Mutating a nanobody against a polymer-forming cytoskeletal protein

The surface covered by this nanobody is a stretch of neighboring strands and their connecting loops on a polymer-forming cytoskeletal protein from Thermodesulfobium. It mixes acidic and basic side chains with asparagines, glycines and a few hydrophobic and aromatic residues.

Target sequence: MLFKVKKGSSPVSPDTILSHKNEFSGTLKGDGNVRIDSLFDGEITIDGELFVGQDGKVNANIKAKKVSVFGEIRGNIEAIEGLIIHNSGKVYGDVKVGVLFVDEGAILEGKSEMLRS

Starting nanobody: QVQLVESGGGLVQAGGSLRLACIASGRTSRIYSMAWFRQAPGKEREFVAAIRLLLGRTYYGESVKGRFTISRDNAKNTVYLQMNRLKPEDTAVYFCAAARTYSSNYDDESTYDFWGQGTQVTVSS

Co-folded model of the target and the binder:
Amino acid sequence: MLFKVKKGSSPVSPDTILSHKNEFSGTLKGDGNVRIDSLFDGEITIDGELFVGQDGKVNANIKAKKVSVFGEIRGNIEAIEGLIIHNSGKVYGDVKVGVLFVDEGAILEGKSEMLRS
Amino acid sequence: QVQLVESGGGLVQAGGSLRLACIASGRTSRIYSMAWFRQAPGKEREFVAAIRLLLGRTYYGESVKGRFTISRDNAKNTVYLQMNRLKPEDTAVYFCAAARTYSSNYDDESTYDFWGQGTQVTVSS
């Protein structure tokens, strides 16, 4: 799968990668950055950035600093710094975010609430 | 706004089988899991089975484990309950339910946001 690096962002090496052709279920808690290119079902709470790659499908409630979505998330998202839904990204759920960016072609089906801190 | 419609209920002899179906319609993109509950006359509603739609994980109430099987067809927004070796004590109205969010309490009624009207299953001796 191709990973795109957008203008204005630095390349970030994830601390944890849930790689293609795998299925994961449960609670992911951690301090650091996570990339998901696979199927995940459960809860995610990280003190860092969550990347959901184009092949990633995540059914989870998510709490993170930042969330970037190329694939699909079903569930509620709290991203205290921000949520970026890229042009292929799809989010089905309510979001509470510091900053919200929805690229052309992206889907957000749910309520959005801005966090100010 | 999700509507759930059950079908497949009826009258069956003890030892027999029935297959229930539940079709979800409306804004189904947010459904995380679906479940079956049942309520016999004069009793509280009881958990029967649940399935998480992404990975297909299943859960069963103790009284039905080994006899009932829950399954899904995500393309049809449908879950099924295959009920084998039916007993008179399985007589109840069976309700389909759906949840929009994750909860580890898959057997708690409060987990589920949407409910069908129910279908009667009667098992005669």

Residues are numbered sequentially along each chain, not by an antibody scheme. Every structure and outcome here came from computer prediction, and none was measured in an assay. Each mutant was built on and compared with the template, meaning the best design up to that point. The first template was the starting nanobody, which the modelling could not place reliably on the target.

Mutant 1. Leu55 to Gly, in the nanobody's CDR2 loop, decreased predicted affinity. Glycine removes a hydrophobic side chain and makes the backbone more flexible. Neither version had a dependable pose, however, so no particular contact could explain the loss. Leu55 stayed.

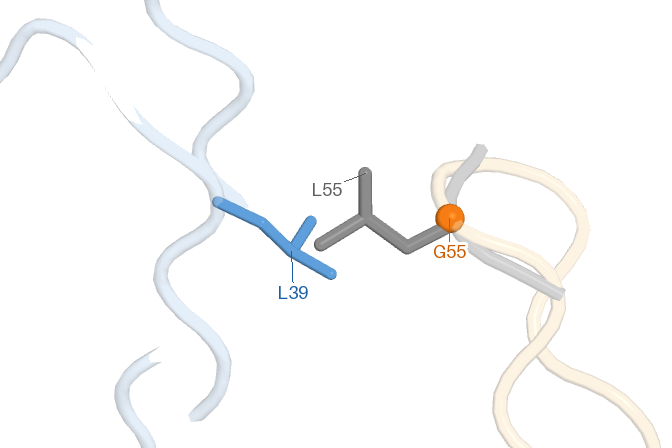
Leu55 to Gly near target Leu39, with the old binder laid onto the new pose; in the close-ups, old side chains are gray, new ones orange and target residues blue. These views use one predicted model apiece and draw its polar contacts as dashes; the text follows the consensus of the predictions, so the two can differ.

Mutant 2. Ser29 to Lys, in CDR1, brought a large predicted gain. The nanobody now settled into a defined position, with Lys29 lying against target Arg74 and Tyr92. This put two positive charges close together, which is normally unfavorable. Lysine also has a long hydrocarbon stem, though, and the packing it offered beyond serine's reach may have outweighed the repulsion. This mutant became the template.

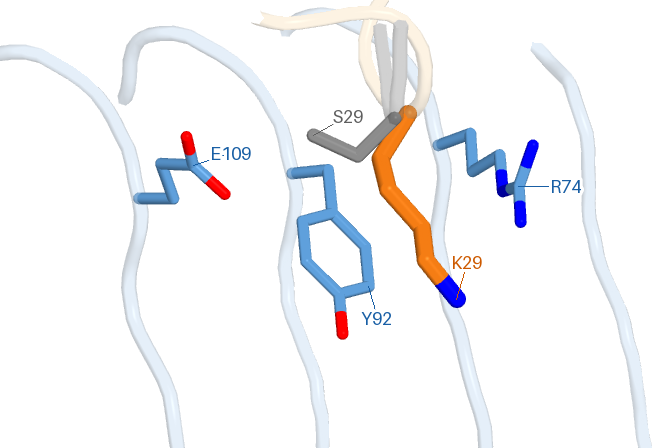
Ser29 to Lys, with target Arg74, Tyr92 and Glu109.

Mutant 3. Tyr32 to Ile in CDR1, together with Arg52 to Lys in CDR2, increased predicted affinity greatly. Tyr32 had rested on target Asn59, whereas the smaller, branched isoleucine met both Asn59 and Arg74. Arg52 had formed a hydrogen bond to target Ser25 and a salt bridge with Asp41, but Lys52 only grazed Asp41.

Elsewhere, nanobody Arg30 gained packing on target Tyr92, the backbone of Ile31 hydrogen-bonded to target Arg74, and Tyr102 came against target Asp41. A better overall fit may have repaid the lost polar bonds, though neither mutation could be credited alone. Both were carried forward.

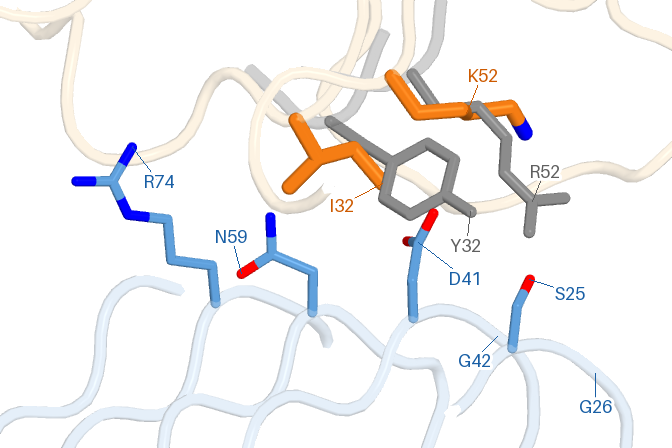
Tyr32 to Ile and Arg52 to Lys, with target residues including Ser25, Asp41, Asn59 and Arg74.

Mutant 4. Arg100 to Lys and Asn105 to Gly, both in CDR3, were predicted to be harmless but brought no clear benefit. Neither original residue had a consistent contact with the target. Lys100 merely brushed target Gly75, and Gly105 stayed out of contact, which plausibly explains why so little changed. The template was retained.

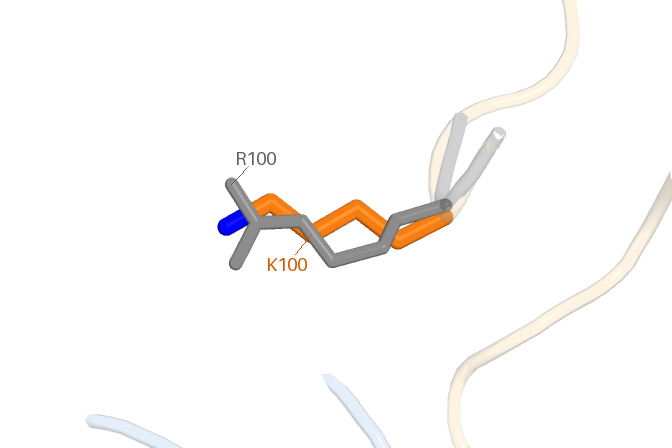
Arg100 to Lys, with no target residue near enough to be drawn.

Mutant 5. With Leu54 to Thr and Leu55 to Val in CDR2, predicted affinity fell steeply. In the template, Leu54 lay on target Leu39, Lys57 and Asn59, while Leu55 lay on Glu23, Leu39 and Asp41. The two leucines thus shared a hydrophobic partner in target Leu39. The mutant had no reliable pose. Threonine and valine are shorter and branch next to the backbone, so one or both may have failed to reach this patch. Both leucines were kept.

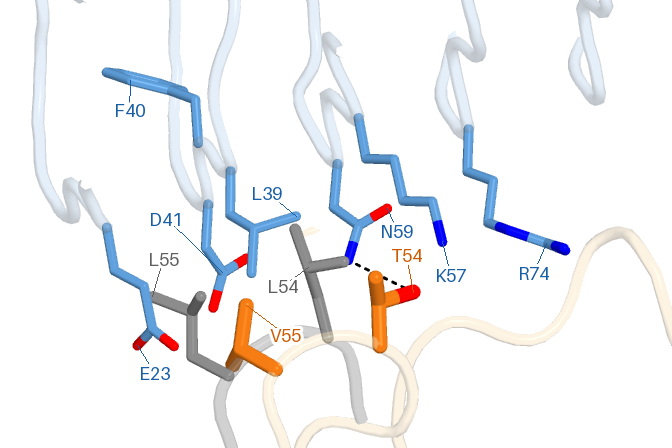
Leu54 to Thr and Leu55 to Val, with target residues including Glu23, Leu39, Asp41, Lys57 and Asn59.

Mutant 6. Lys29 to Trp underperformed badly in silico. In the template, Lys29 packed on target Tyr92 and its backbone hydrogen-bonded to Arg74. Tryptophan removed the clash of like charges with Arg74, yet the nanobody could no longer be placed with confidence. The site probably suited a slender, flexible chain better than a broad, rigid ring. Lys29 remained.

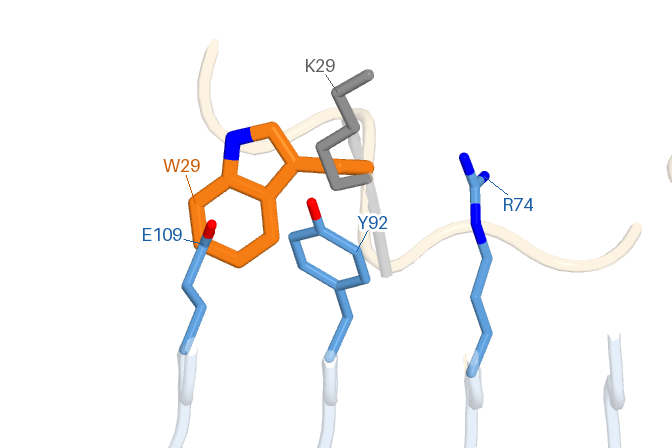
Ile-free close-up of Lys29 to Trp laid onto the template's pose, with target Arg74, Tyr92 and Glu109.

Mutant 7. Ile32 to Leu left predicted affinity essentially unchanged. Leucine packed on target Asn59 and Arg74 just as isoleucine had. Nearby, nanobody Lys29 gained packing on target Arg74, while Arg30 lost its packing on Tyr92. Position 32 appeared to accept either branching pattern in a hydrocarbon side chain of this size. The template kept Ile32.

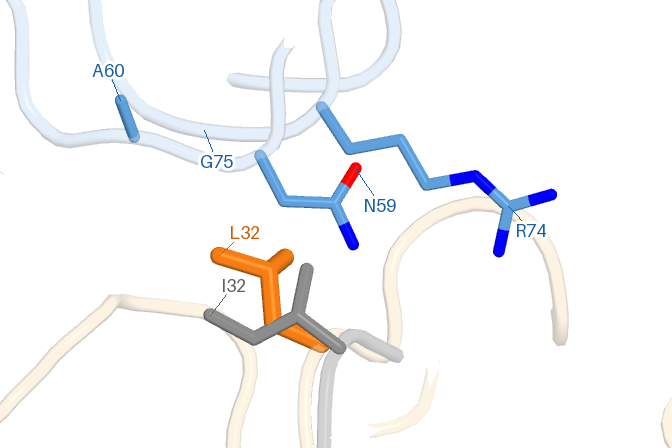
Ile32 to Leu, with target Asn59, Ala60, Arg74 and Gly75.

Mutant 8. Lys29 to Leu combined with Leu54 to Tyr produced a large predicted loss. The template's Lys29 had engaged target Arg74 and Tyr92, and its Leu54 had covered Leu39, Lys57 and Asn59, but the mutant yielded no trustworthy pose. Leucine lacks lysine's length and charge, and tyrosine may have been too bulky for the CDR2 patch. Either could have been responsible, and neither was adopted.

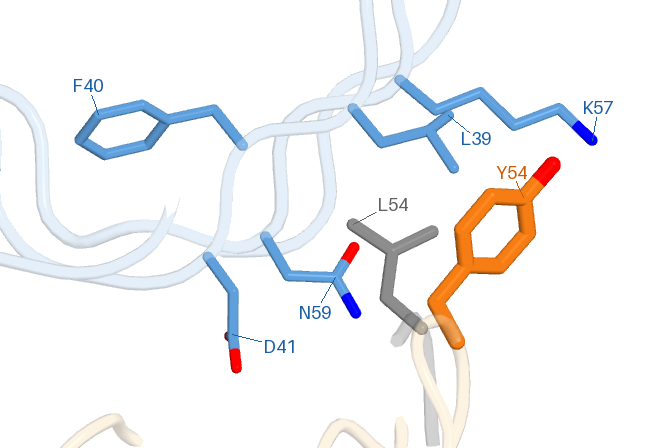
Leu54 to Tyr laid onto the template's pose, with target residues including Leu39, Lys57 and Asn59.

Mutant 9. For Arg27 to Asn with Ile32 to His, both in CDR1, the predicted effect was strongly negative. Arg27 had made a salt bridge with target Glu109, which neutral asparagine cannot form. Histidine put a polar ring where isoleucine had packed on target Asn59 and Arg74. With two changes and no dependable pose to inspect, the cause remained open. The template stood.

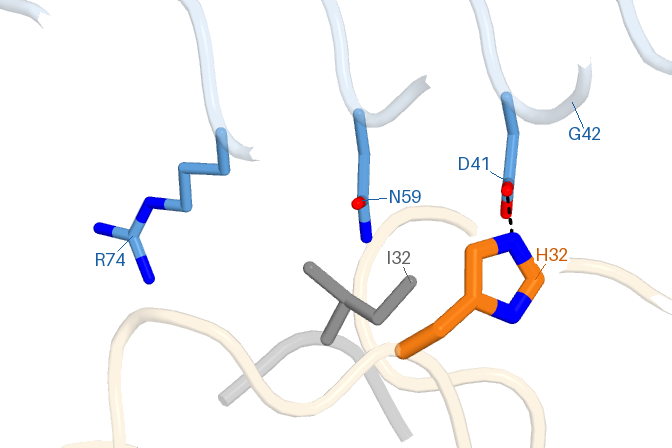
Ile32 to His, with target Asp41, Gly42, Asn59 and Arg74.

Mutant 10. Ile32 to Arg, paired with Arg57 to Leu in CDR2, was predicted to be very harmful. Nanobody Arg57 had only skimmed target Ser25, whereas Ile32 sat against Asn59 and Arg74. The mutant's placement was uncertain. A long, positive side chain beside target Arg74 seemed the likelier problem, although it was not tested alone. Both mutations were dropped.

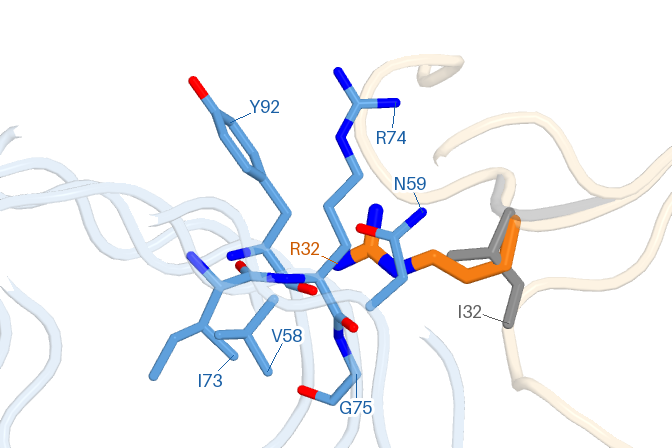
Ile32 to Arg laid onto the template's pose, with target residues including Asn59, Arg74 and Tyr92.

Mutant 11. Arg30 to Ser and Ile32 to Asp sharply decreased predicted affinity. Arg30 had packed on target Tyr92 and Gly93 and formed a salt bridge with Asp94, a role for which serine has neither the reach nor the charge. Asp32 might have seemed a natural partner for target Arg74, but burying a carboxylate where isoleucine had packed carries a cost in lost hydration. No convincing pose emerged to separate these explanations, and the template was unchanged.

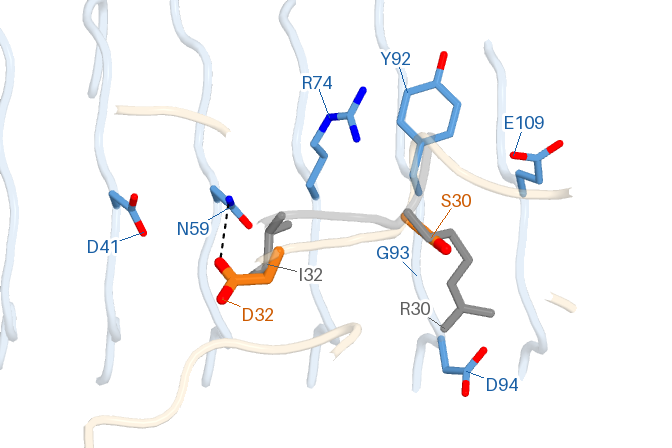
Arg30 to Ser and Ile32 to Asp, with target residues including Asn59, Arg74, Tyr92 and Asp94.

Mutant 12. Arg27 to Ser with Arg100 to Lys outperformed the template in silico. The salt bridge from Arg27 to target Glu109 gave way to a glancing contact from serine, and nanobody Arg30 lost its packing on target Tyr92. Lys100 again just brushed target Gly75. These contacts did not explain the gain.

Lys100 had made no evident difference alongside Gly105 in mutant 4, which hinted at a role for Ser27 without isolating it. The Glu109 salt bridge appeared dispensable, which also shifted suspicion in mutant 9 toward His32. This mutant became the template, with both mutations.

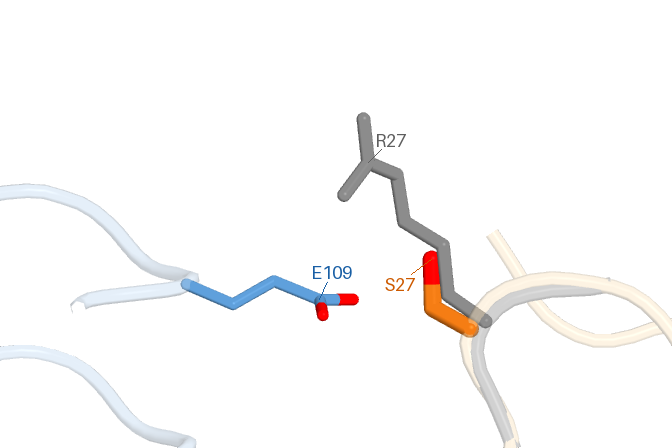
Arg27 to Ser, with target Glu109.

Mutant 13. Thr101 to Ser and Tyr102 to Lys, in CDR3, gave a large predicted loss. Tyr102 had spread across target Asp41, Gly42 and Glu43, with its backbone hydrogen-bonded to Asn61. Lys102 made no lasting contact, despite the acidic residues nearby. Thr101 had only lightly touched target Asn61 and Asn76, and Ser101 now made a backbone hydrogen bond to Asn61.

Nanobody Arg30 regained target Tyr92, but Ile31 lost its bond to target Arg74 and Leu54 lost its packing on Leu39. This pattern suggested that the flat tyrosine ring had helped seat the whole interface, though the serine may also have contributed to the loss. Neither mutation was kept.

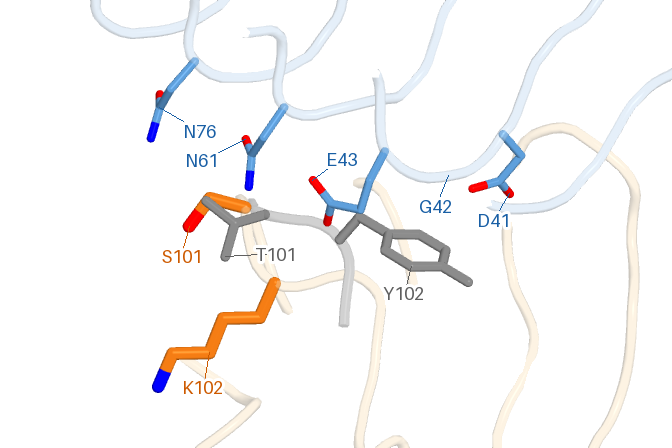
Thr101 to Ser and Tyr102 to Lys, with target Asp41, Gly42, Glu43, Asn61 and Asn76.

Mutant 14. Leu55 to Tyr lowered predicted affinity drastically. Leucine had fitted against target Glu23, Leu39 and Asp41, whereas the tyrosine mutant lacked a reliable pose. Taken with the losses for glycine and for the valine-containing pair, this suggested a site matched to leucine's size and shape, with little tolerance in either direction. Leu55 was retained.

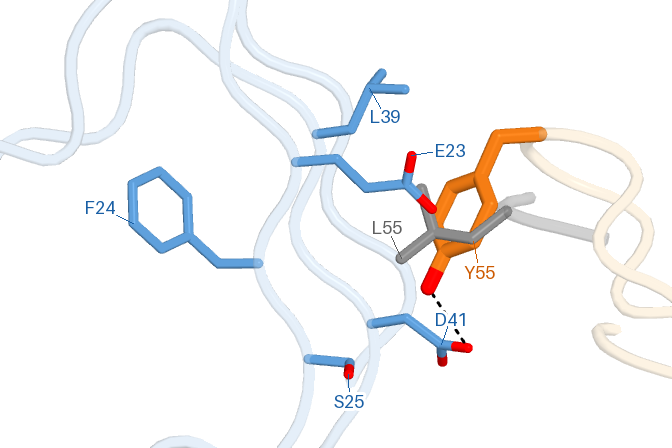
Leu55 to Tyr, with target Glu23, Phe24, Ser25, Leu39 and Asp41.

Mutant 15. The predicted effect of Ile31 to Tyr, in CDR1, was negative. Both residues made the same backbone hydrogen bond to target Arg74, so the contacts offered no explanation. The larger side chain might have altered how the loop sat. Ile31 stayed in the template.

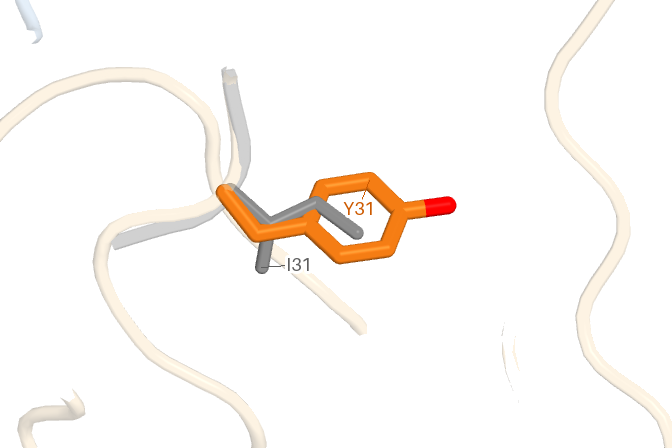
Ile31 to Tyr, with no target residue close enough to be drawn.

Mutant 16. Arg30 to Ile together with Leu55 to Phe underperformed by a wide margin in silico. Ile30 packed on target Tyr92 but gave up arginine's contact with Gly93 and its salt bridge with Asp94. Phe55 kept leucine's partners, target Glu23, Leu39 and Asp41, and added Phe24. Meanwhile, nanobody Leu54 gained target Asp41 but lost Lys57, and Ile31 lost its hydrogen bond to target Arg74. The missing salt bridge, a shift forced by the larger ring, or both could have outweighed the added packing. The mutant was set aside.

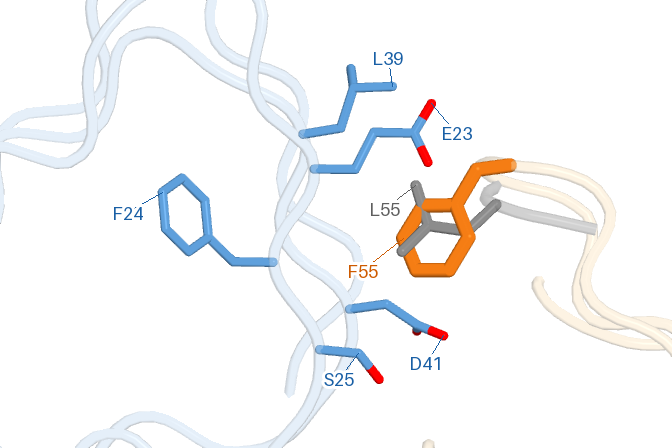
Leu55 to Phe, with target Glu23, Phe24, Ser25, Leu39 and Asp41.

The best design overall was mutant 12, which carried Arg27 to Ser, Ser29 to Lys, Tyr32 to Ile, Arg52 to Lys and Arg100 to Lys. Its predicted affinity was far above that of the starting nanobody, and its interface was modelled with confidence.

Final nanobody: QVQLVESGGGLVQAGGSLRLACIASGSTKRIISMAWFRQAPGKEREFVAAIKLLLGRTYYGESVKGRFTISRDNAKNTVYLQMNRLKPEDTAVYFCAAAKTYSSNYDDESTYDFWGQGTQVTVSS

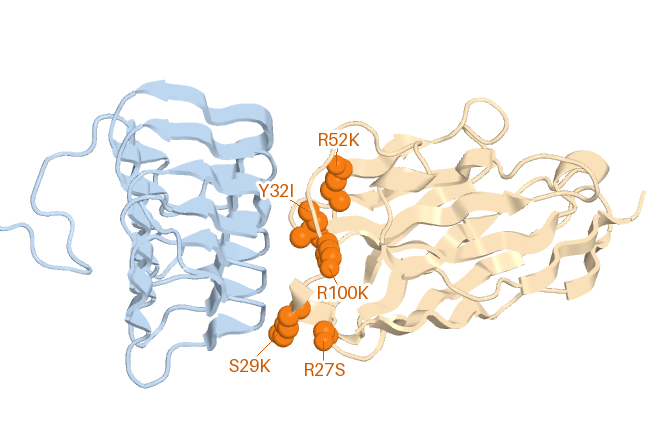
The final complex, with the target in pale blue, the nanobody in pale orange and the side chains that differ from the start as orange spheres.

The predictions favored a binder that engaged this target with all three CDR loops. In CDR1, they preferred a long, flexible Lys29 against target Arg74 and Tyr92, and Arg30 reaching target Gly93 and Asp94. Isoleucine did better than tyrosine at position 31, whose backbone bonded to target Arg74. Position 32 was best served by isoleucine or leucine against target Asn59 and Arg74. In CDR2, they favored Leu54 on target Leu39, Phe40, Lys57 and Asn59, with Leu55 on Glu23, Leu39 and Asp41. In CDR3, they favored the aromatic Tyr102 over target Asp41, Gly42 and Glu43, with its backbone bonded to Asn61.

The predictions argued against tryptophan at nanobody position 29 and against glycine or tyrosine at 55. With less certainty, because the mutations came in pairs, they also disfavored histidine or a charge at 32, removing Arg30 or Tyr102, and shrinking or enlarging Leu54. Charge pairing alone was a poor guide: salt bridges from positions 27 and 52 disappeared in mutants with predicted gains, while Lys29 was favored beside a like charge.